Side-chain swaps in a nanobody designed against a DUF503 domain-containing protein

The surface covered by the nanobody, on a bacterial DUF503 domain-containing protein, was mostly helical, with a short stretch of strand and a few loop residues. It presented a mixture of charged, polar and hydrophobic side chains. All structures and effects on binding described here were inferred by computation, and none was measured.

Target sequence: MVVGIGVIELMVHNSSSLKAKRQVVKSILGKVRSKFDVSIAEVADQDKWQRCTIGFSVVTNDSGYAHTMLETIINYVESLYLAEIVDSRIEIVHY

Starting nanobody sequence: QLQLVESGGGLVQPGGSLRLSCEASGFISSKSADAWYRQAPGKQRELVAFITDRGRIDYADSVKGRFTISRDNAKNTVYLQMNSLRPEDTAIYYCAKYNPIDGGNFELYWGKGTPVTVSS

Co-folded model of the target and the binder:
């Protein structure tokens, strides 16, 4: 069993409140959930006006599938132009 | 449509080096990822090295520090530099390409394999 873990650190430019940031984050999460079969959530920086950390995971039996899916999700988030990716990380865990 | 052809395999002594090449022809997505797998007799096929479209690289623990994956997008070619080869590296080596498609899926393409034998 292979678990792919992705982490995206985002900067939400032009956000002047927690409410404004959270609306952008909700939009990102909603769009990813509607396109991919993935577990995804905001996992850090919930109290920051202009920062957000998103975590997501996939379960499979193929490391190549996991790598490809995680990178596809990262590319999709970037393509939305709703926030700037300031860092992204992938970890593949075998069980 | 997409075809992958490996080359560069052969017989080599322990401690030696080989460079495998995988040339792709046909349509290649700019978002594709590349991998090298190997299969030894009686064993399951295992991932050896992976490179994502963003350039992230991962290796099997058994080859870290000895093998290097790279690619030349202008030539549509992916390489595996294998140094400090050991008898346990003996296997058929396959290149693979993960080509993303709509709906969050991908198409997986395999080469026919190139044999590598590490023996005295």
């Amino acid at each position: 069993m292979v678990v792919g873990i992705g982490v995206i650190e985002l900067m939400v430019h032009n956000s002047s409140s927690l409410k404004a940031k959270r609306q952008v984050v909700k939009s990102i999460l909603g769009k990813v959930r509607s396109k991919f079969d993935v577990s995804i959530a905001e996992v850090a920086d919930q109290d920051k006006w202009q920062r957000c950390t998103i975590g997501f995971s996939v379960v499979t039996n193929d490391s190549g599938y996991a790598h490809t899916m995680l990178e596809t999700i990262i590319n999709y988030v970037e393509s939305l132009y709703l926030a700037e990716i300031v860092d992204s990380r992938i970890e593949i865990v075998h069980y | 449509q997409l075809q992958l052809v490996e080359s560069g395999g052969g017989l080599v002594q322990p401690g030696g080096s080989l460079r495998l090449s995988c040339e792709a022809s046909g349509f290649i997505s700019s978002k594709s990822a590349d991998a090298w797998y190997r299969q030894a007799p009686g064993k399951q096929r295992e991932l050896v090295a992976f490179i994502t479209d963003r350039g992230r690289i991962d290796y099997a623990d058994s080859v870290k520090g000895r093998f290097t994956i790279s690619r030349d997008n202008a030539k549509n070619t992916v390489y595996l530099q294998m140094n400090s080869l050991r008898p346990e590296d003996t296997a058929i080596y396959y290149c693979a390409k993960y080509n993303p498609i709509d709906g969050g899926n991908f198409e997986l393409y395999w080469g026919k394999g190139t044999p590598v034998t590490v023996s005295s």

Each variant was made from the running best and compared with it. The starting design, which could not be placed reliably on the target, held that role first. Swaps always refer to the binder, whose three binding loops are called CDR1, CDR2 and CDR3.

The first variant, R56K/D58Q/P100N, changed two residues in CDR2 and one in CDR3, none with assignable contacts. Predicted affinity was lower. The variant also lacked a dependable pose, so the loss could not be traced to any one swap.

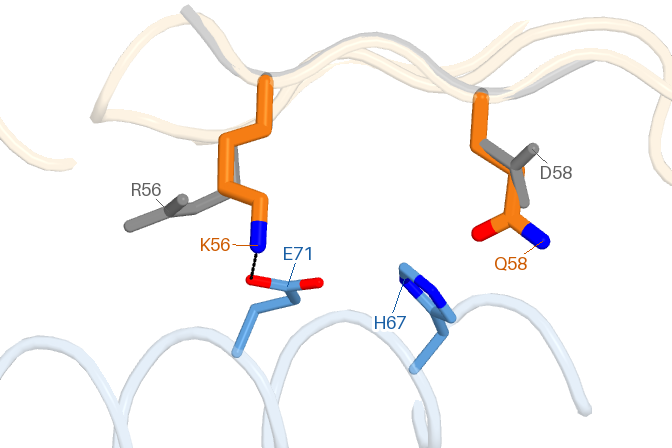
R56K and D58Q are shown near target H67 and E71, with the old binder laid onto the new pose, old side chains in gray, new ones in orange and target residues in blue. Throughout, dashed lines are the polar contacts of just the one model drawn; the text goes by what most predictions agree on, which may be fewer bonds.

R54E/G103P/F106Y reversed a charge in CDR2 and added a proline and a hydroxyl group to CDR3, again at positions without known partners. It was predicted to bind more weakly. Its placement remained uncertain and offered no structural explanation.

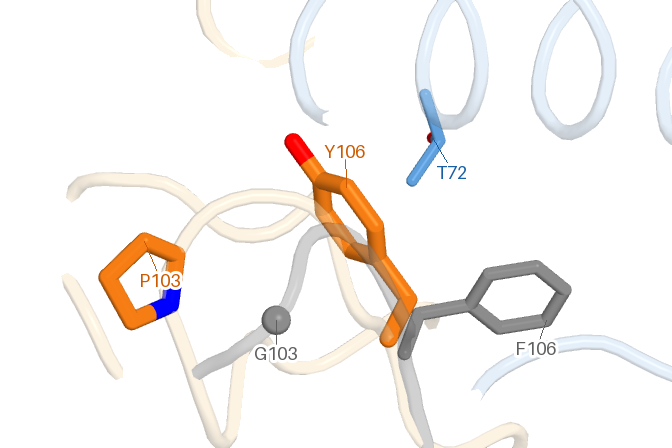
F106Y and G103P are shown near target T72, with the old binder laid onto the new pose.

D53S replaced a CDR2 aspartate, whose contacts were likewise undefined, with a small neutral residue. The swap was predicted to be damaging. Neither model was reliable enough to suggest why.

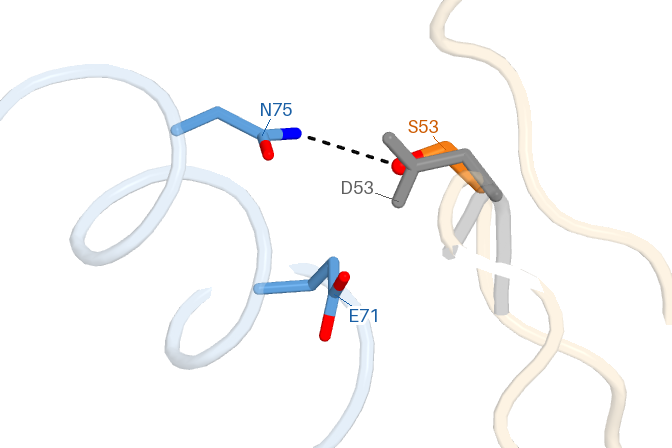
D53S is shown with target E71 and N75.

G104I put a branched hydrophobic side chain on a CDR3 glycine that had no established contacts. Predicted affinity was far higher, and the variant became the running best. The binder now adopted a well-defined pose, with I104 resting against target K35, F36 and Y76. Those aromatic rings and the lysine's hydrocarbon stem probably formed a nonpolar patch that isoleucine could cover and glycine could not.

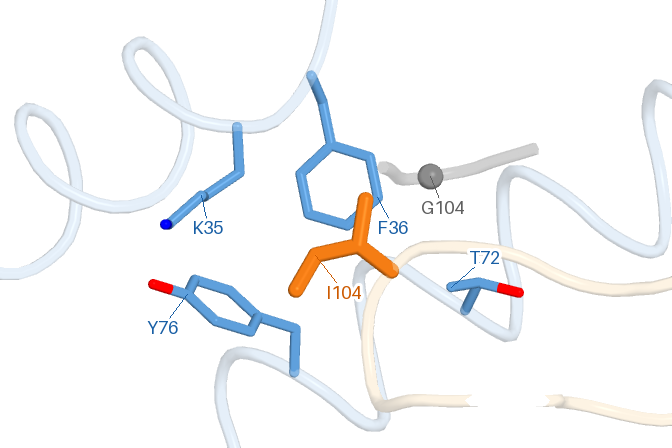
G104I is shown with target K35, F36, T72 and Y76.

R56S shortened a CDR2 arginine that formed a salt bridge with target E71, lay against E71 and I90, and hydrogen-bonded to the side chain and backbone of target S88. The variant was predicted to bind far more weakly. It no longer settled into a clear pose, probably because serine had neither the charge to pair with the helix nor the reach to engage the strand.

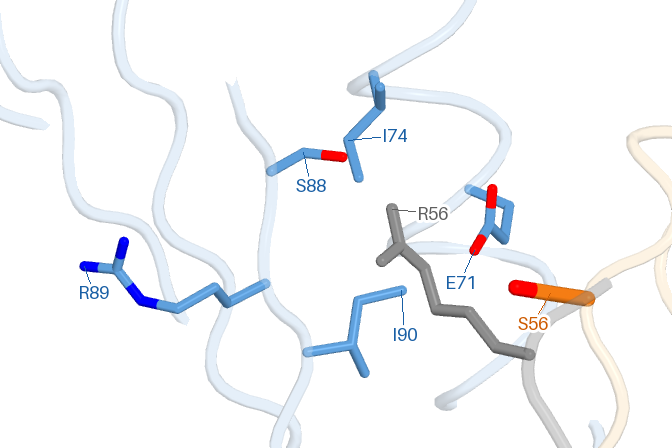
R56S is shown with target E71, I74, S88, R89 and I90.

D53I removed a CDR2 aspartate that hydrogen-bonded to target N75 but sat near the like charge of target E71. The swap was predicted to be tolerated, with little change, and was not kept. I53 packed against target E71 and T72 and made a backbone hydrogen bond to E71. Nearby, binder R54 lost its salt bridge to E71 while gaining a backbone hydrogen bond to it and contact with target I74. New packing and relief from repulsion may have roughly balanced the lost interactions.

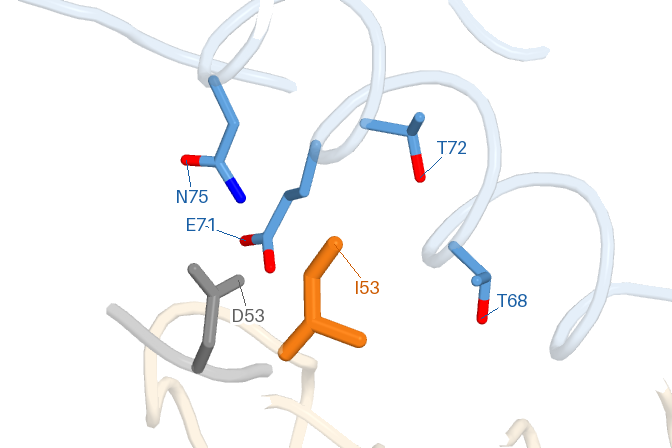
D53I is shown with target T68, E71, T72 and N75.

F50T exchanged a CDR2 aromatic ring, which lay over target G64 and H67, for a small polar side chain. Predicted affinity was lower. T50 hydrogen-bonded to target H67, and binder L47 came into contact with target G64. These contacts apparently did not make up for a broad ring covering the helix where glycine left it exposed.

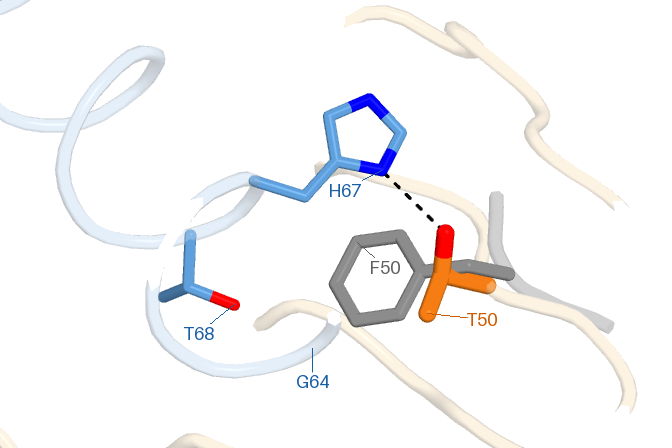
F50T is shown with target G64, H67 and T68.

D58R reversed the charge of a CDR2 residue that touched target H67 and hydrogen-bonded to it. This was predicted to be severely damaging. No reliable pose remained, but a short hydrogen-bond acceptor plausibly suited the histidine better than a long, positively charged donor.

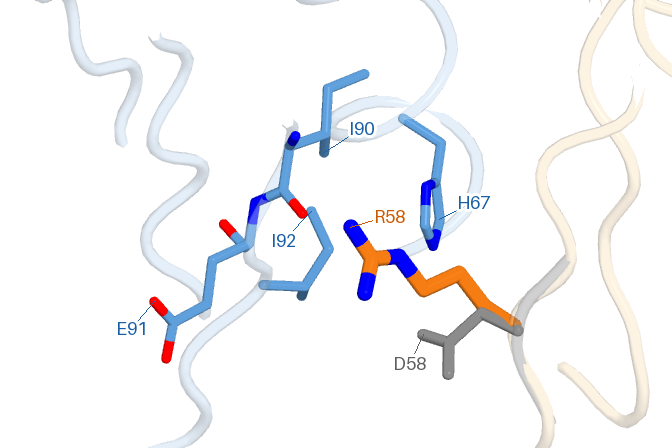
D58R is shown near target H67, I90, E91 and I92, with the variant laid onto the earlier design's pose.

T52W introduced a large ring system where a CDR2 threonine packed against target E71 and hydrogen-bonded to it. Predicted affinity was much lower. The variant could not be positioned with confidence. Tryptophan removed the hydroxyl group and was probably too bulky for a site so close to the target helix.

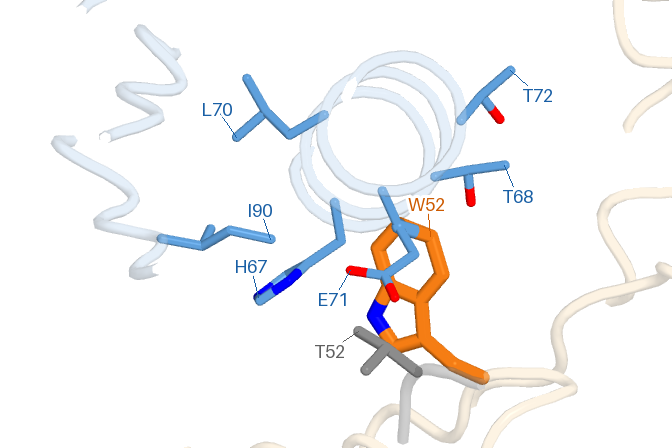
T52W is shown with target H67, T68, L70, E71, T72 and I90.

K31G removed the CDR1 side chain that formed a salt bridge with target E78. Much weaker binding was predicted, and the pose became uncertain. Loss of the charge pair was a likely cause, although glycine may also have loosened the loop.

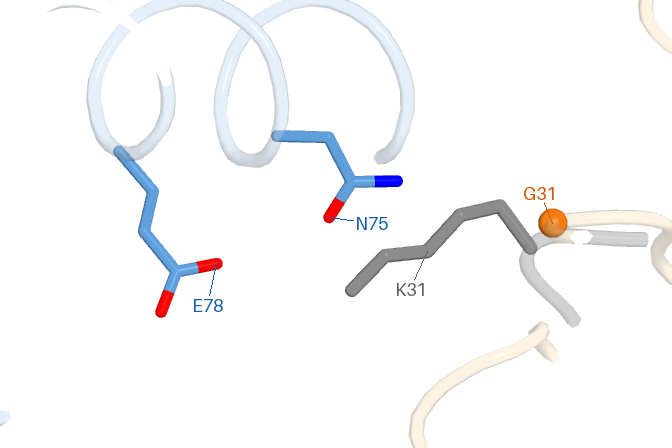
K31G is shown with target N75 and E78.

D53S was then tested in the G104I background, where the aspartate bonded to target N75 and lay near target E71. It was predicted to be strongly damaging and left no dependable pose. Serine may have given up the hydrogen bond without supplying the packing that isoleucine offered, so that removing the charge was not enough in this setting.

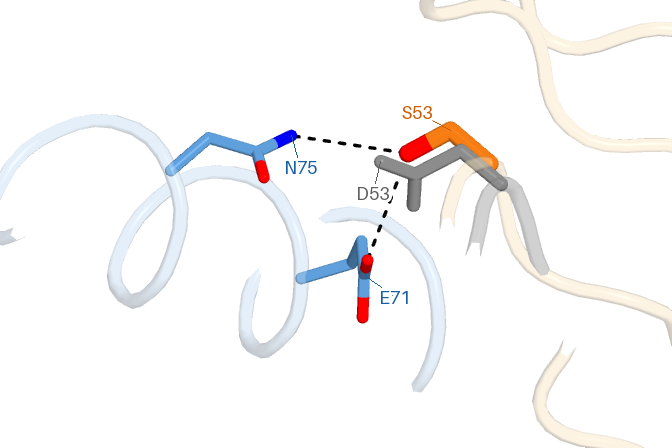
D53S is shown beside target E71 and N75.

R54N replaced a CDR2 arginine that formed salt bridges with target E71 and E78, leaned on E71 and hydrogen-bonded to target N75. The variant was predicted to bind more weakly. N54 still touched E71 and hydrogen-bonded to both E71 and N75, but the salt bridges were gone. This acidic stretch of helix appeared to favor a positive charge over a neutral amide.

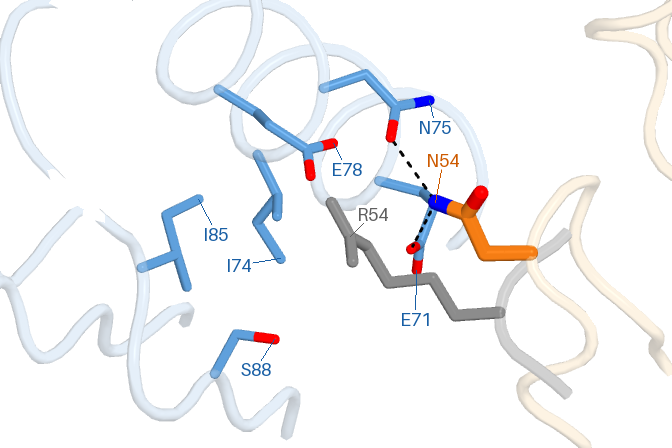
R54N is shown with target E71, I74, N75, E78, I85 and S88.

T52S trimmed a methyl group from the CDR2 threonine that touched and hydrogen-bonded to target E71. The swap was predicted to be advantageous, making T52S/G104I the running best. S52 kept both interactions, while binder framework residue Y37 gained contact with target D62 and binder R54 stopped packing against E71. Retaining the hydroxyl on a smaller side chain may have let the binder seat more comfortably.

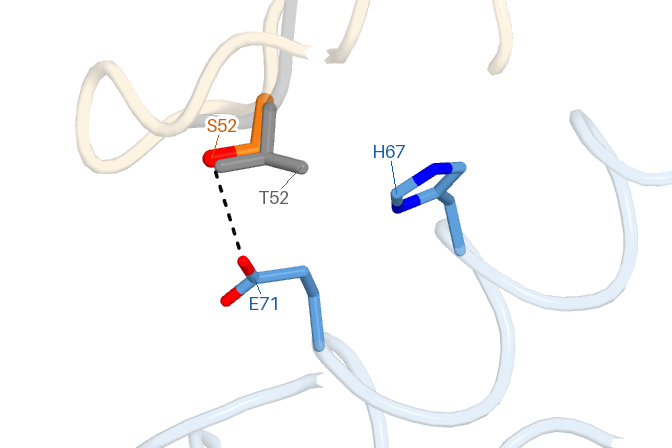
T52S is shown with target H67 and E71.

F50T was repeated on this design, in which the phenylalanine still covered target G64 and H67. Predicted affinity was far lower, and this time no clear pose emerged. The results in both backgrounds suggested that the ring supplied packing that threonine could not.

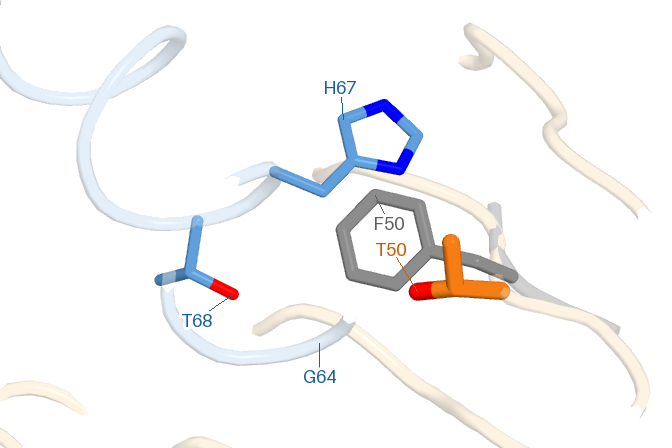
F50T is shown beside target G64, H67 and T68.

A33N/R54S/I104E altered all three loops. Beforehand, A33 only grazed target T68, R54 paired with target E71 and E78 and bonded to N75, and I104 lay against target K35 and F36. The combination was predicted to bind far more weakly. N33 hydrogen-bonded to T68, S54 hydrogen-bonded to E71, and E104 remained against K35 and F36, while binder D53 lost its bond to N75. The missing salt bridges and a carboxylate on a largely nonpolar patch were plausible causes, but their effects were not separated.

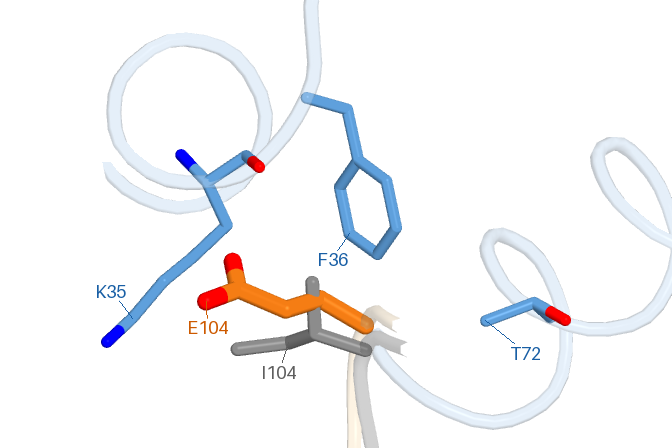
I104E is shown with target K35, F36 and T72.

A33N/D53S/G103D also spanned the three loops. A33 lay at the edge of target T68, D53 bonded to target N75 close to E71, and G103 made only glancing contact with target F36, T72 and Y76. Predicted affinity was higher, and all three swaps entered the running best. N33 hydrogen-bonded to T68, S53 just brushed N75, and D103 touched its neighbors as lightly as glycine had. The salt bridge from binder K31 to target E78, absent in the preceding running best, reappeared. The added polar bonds and reduced repulsion near E71 may have helped together, but no single swap could be credited. The contacts did not fully explain why D53S, predicted to be damaging alone in earlier backgrounds, was accommodated here.

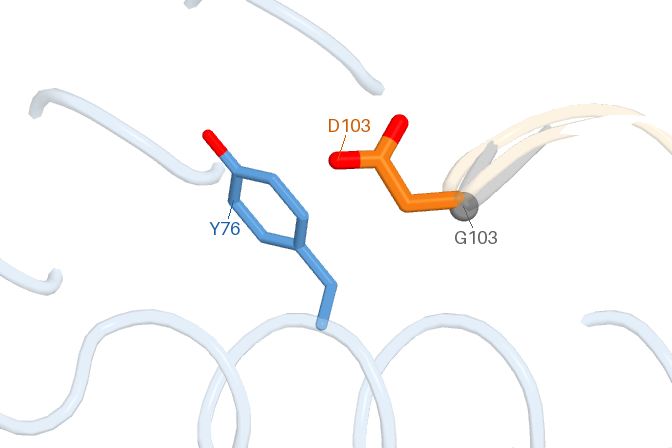
G103D is shown with target Y76.

F50L substituted an aliphatic side chain for the CDR2 ring lying on target G64 and H67. It was predicted to be damaging. L50 touched the same residues and binder R54 gained contacts with target E71 and I74, but binder K31 lost its salt bridge and binder L47 parted from G64. As with threonine, the likely shortfall was the absence of a broad, flat ring, which hydrophobicity alone did not seem to replace.

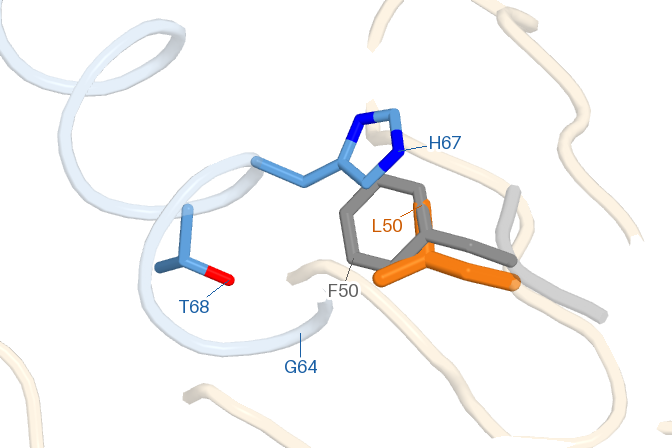
F50L is shown with target G64, H67 and T68.

I104Y placed an aromatic residue where the CDR3 isoleucine met target K35, F36 and Y76. Predicted affinity was essentially unchanged, and isoleucine was retained. Y104 covered the same residues, suggesting that this patch accepted more than one shape of large, mostly nonpolar side chain.

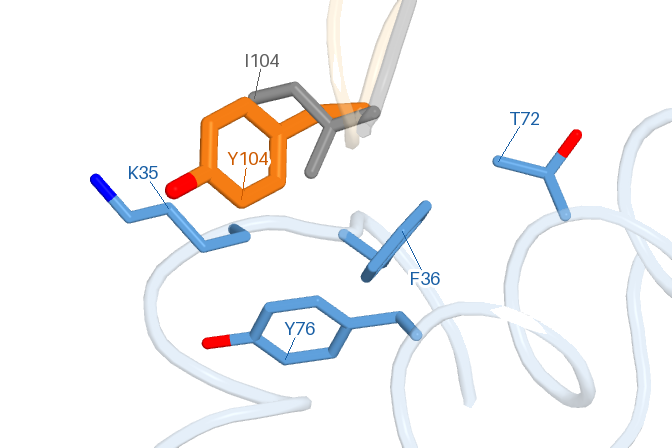
I104Y is shown with target K35, F36, T72 and Y76.

The best design overall was A33N/T52S/D53S/G103D/G104I. It had a confidently modelled interface and was predicted to bind far more tightly than the starting nanobody.

Final nanobody sequence: QLQLVESGGGLVQPGGSLRLSCEASGFISSKSNDAWYRQAPGKQRELVAFISSRGRIDYADSVKGRFTISRDNAKNTVYLQMNSLRPEDTAIYYCAKYNPIDDINFELYWGKGTPVTVSS

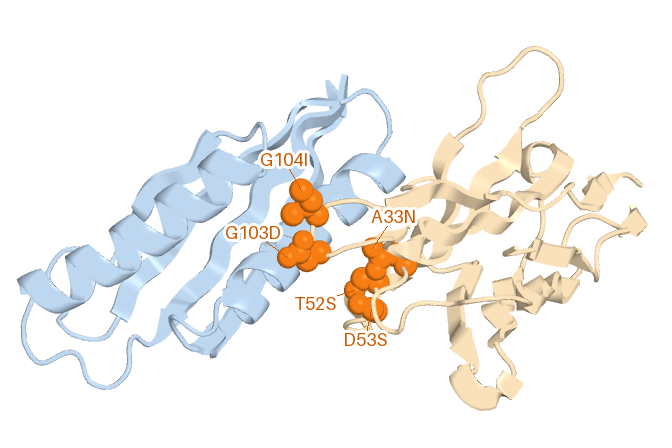
The whole final complex is shown with the target in pale blue, the binder in pale orange and the side chains that differ from the start as orange spheres.

Taken together, the predictions favored a binder that covered the target's nonpolar patches and met its glutamates with positive charge. For packing, they favored isoleucine or tyrosine at binder position 104, against target K35, F36 and Y76, and phenylalanine at 50, over target G64 and H67. For charge pairing, they favored lysine at 31 and arginine at 54 and 56, facing target E71 and E78, with R56 also reaching the strand at target S88 and I90. Short polar residues suited the close contacts, namely serine at 52 for target E71 and aspartate at 58 for target H67. Asparagine at 33, bonded to target T68, was favored only as part of a set with binder S53 and D103.

Several binder residues contributed to the final modelled interface but were never varied. Y37 and L47 in the framework covered target D62 to G64, while Y98 and F106 in CDR3 met the helix around target Y65 and T68. The predictions argued against glycine at 104, great bulk at 52, arginine at 58, loss of the ring at 50, shortening the basic residues at 31, 54 or 56 to neutral ones, and introducing D53S on its own.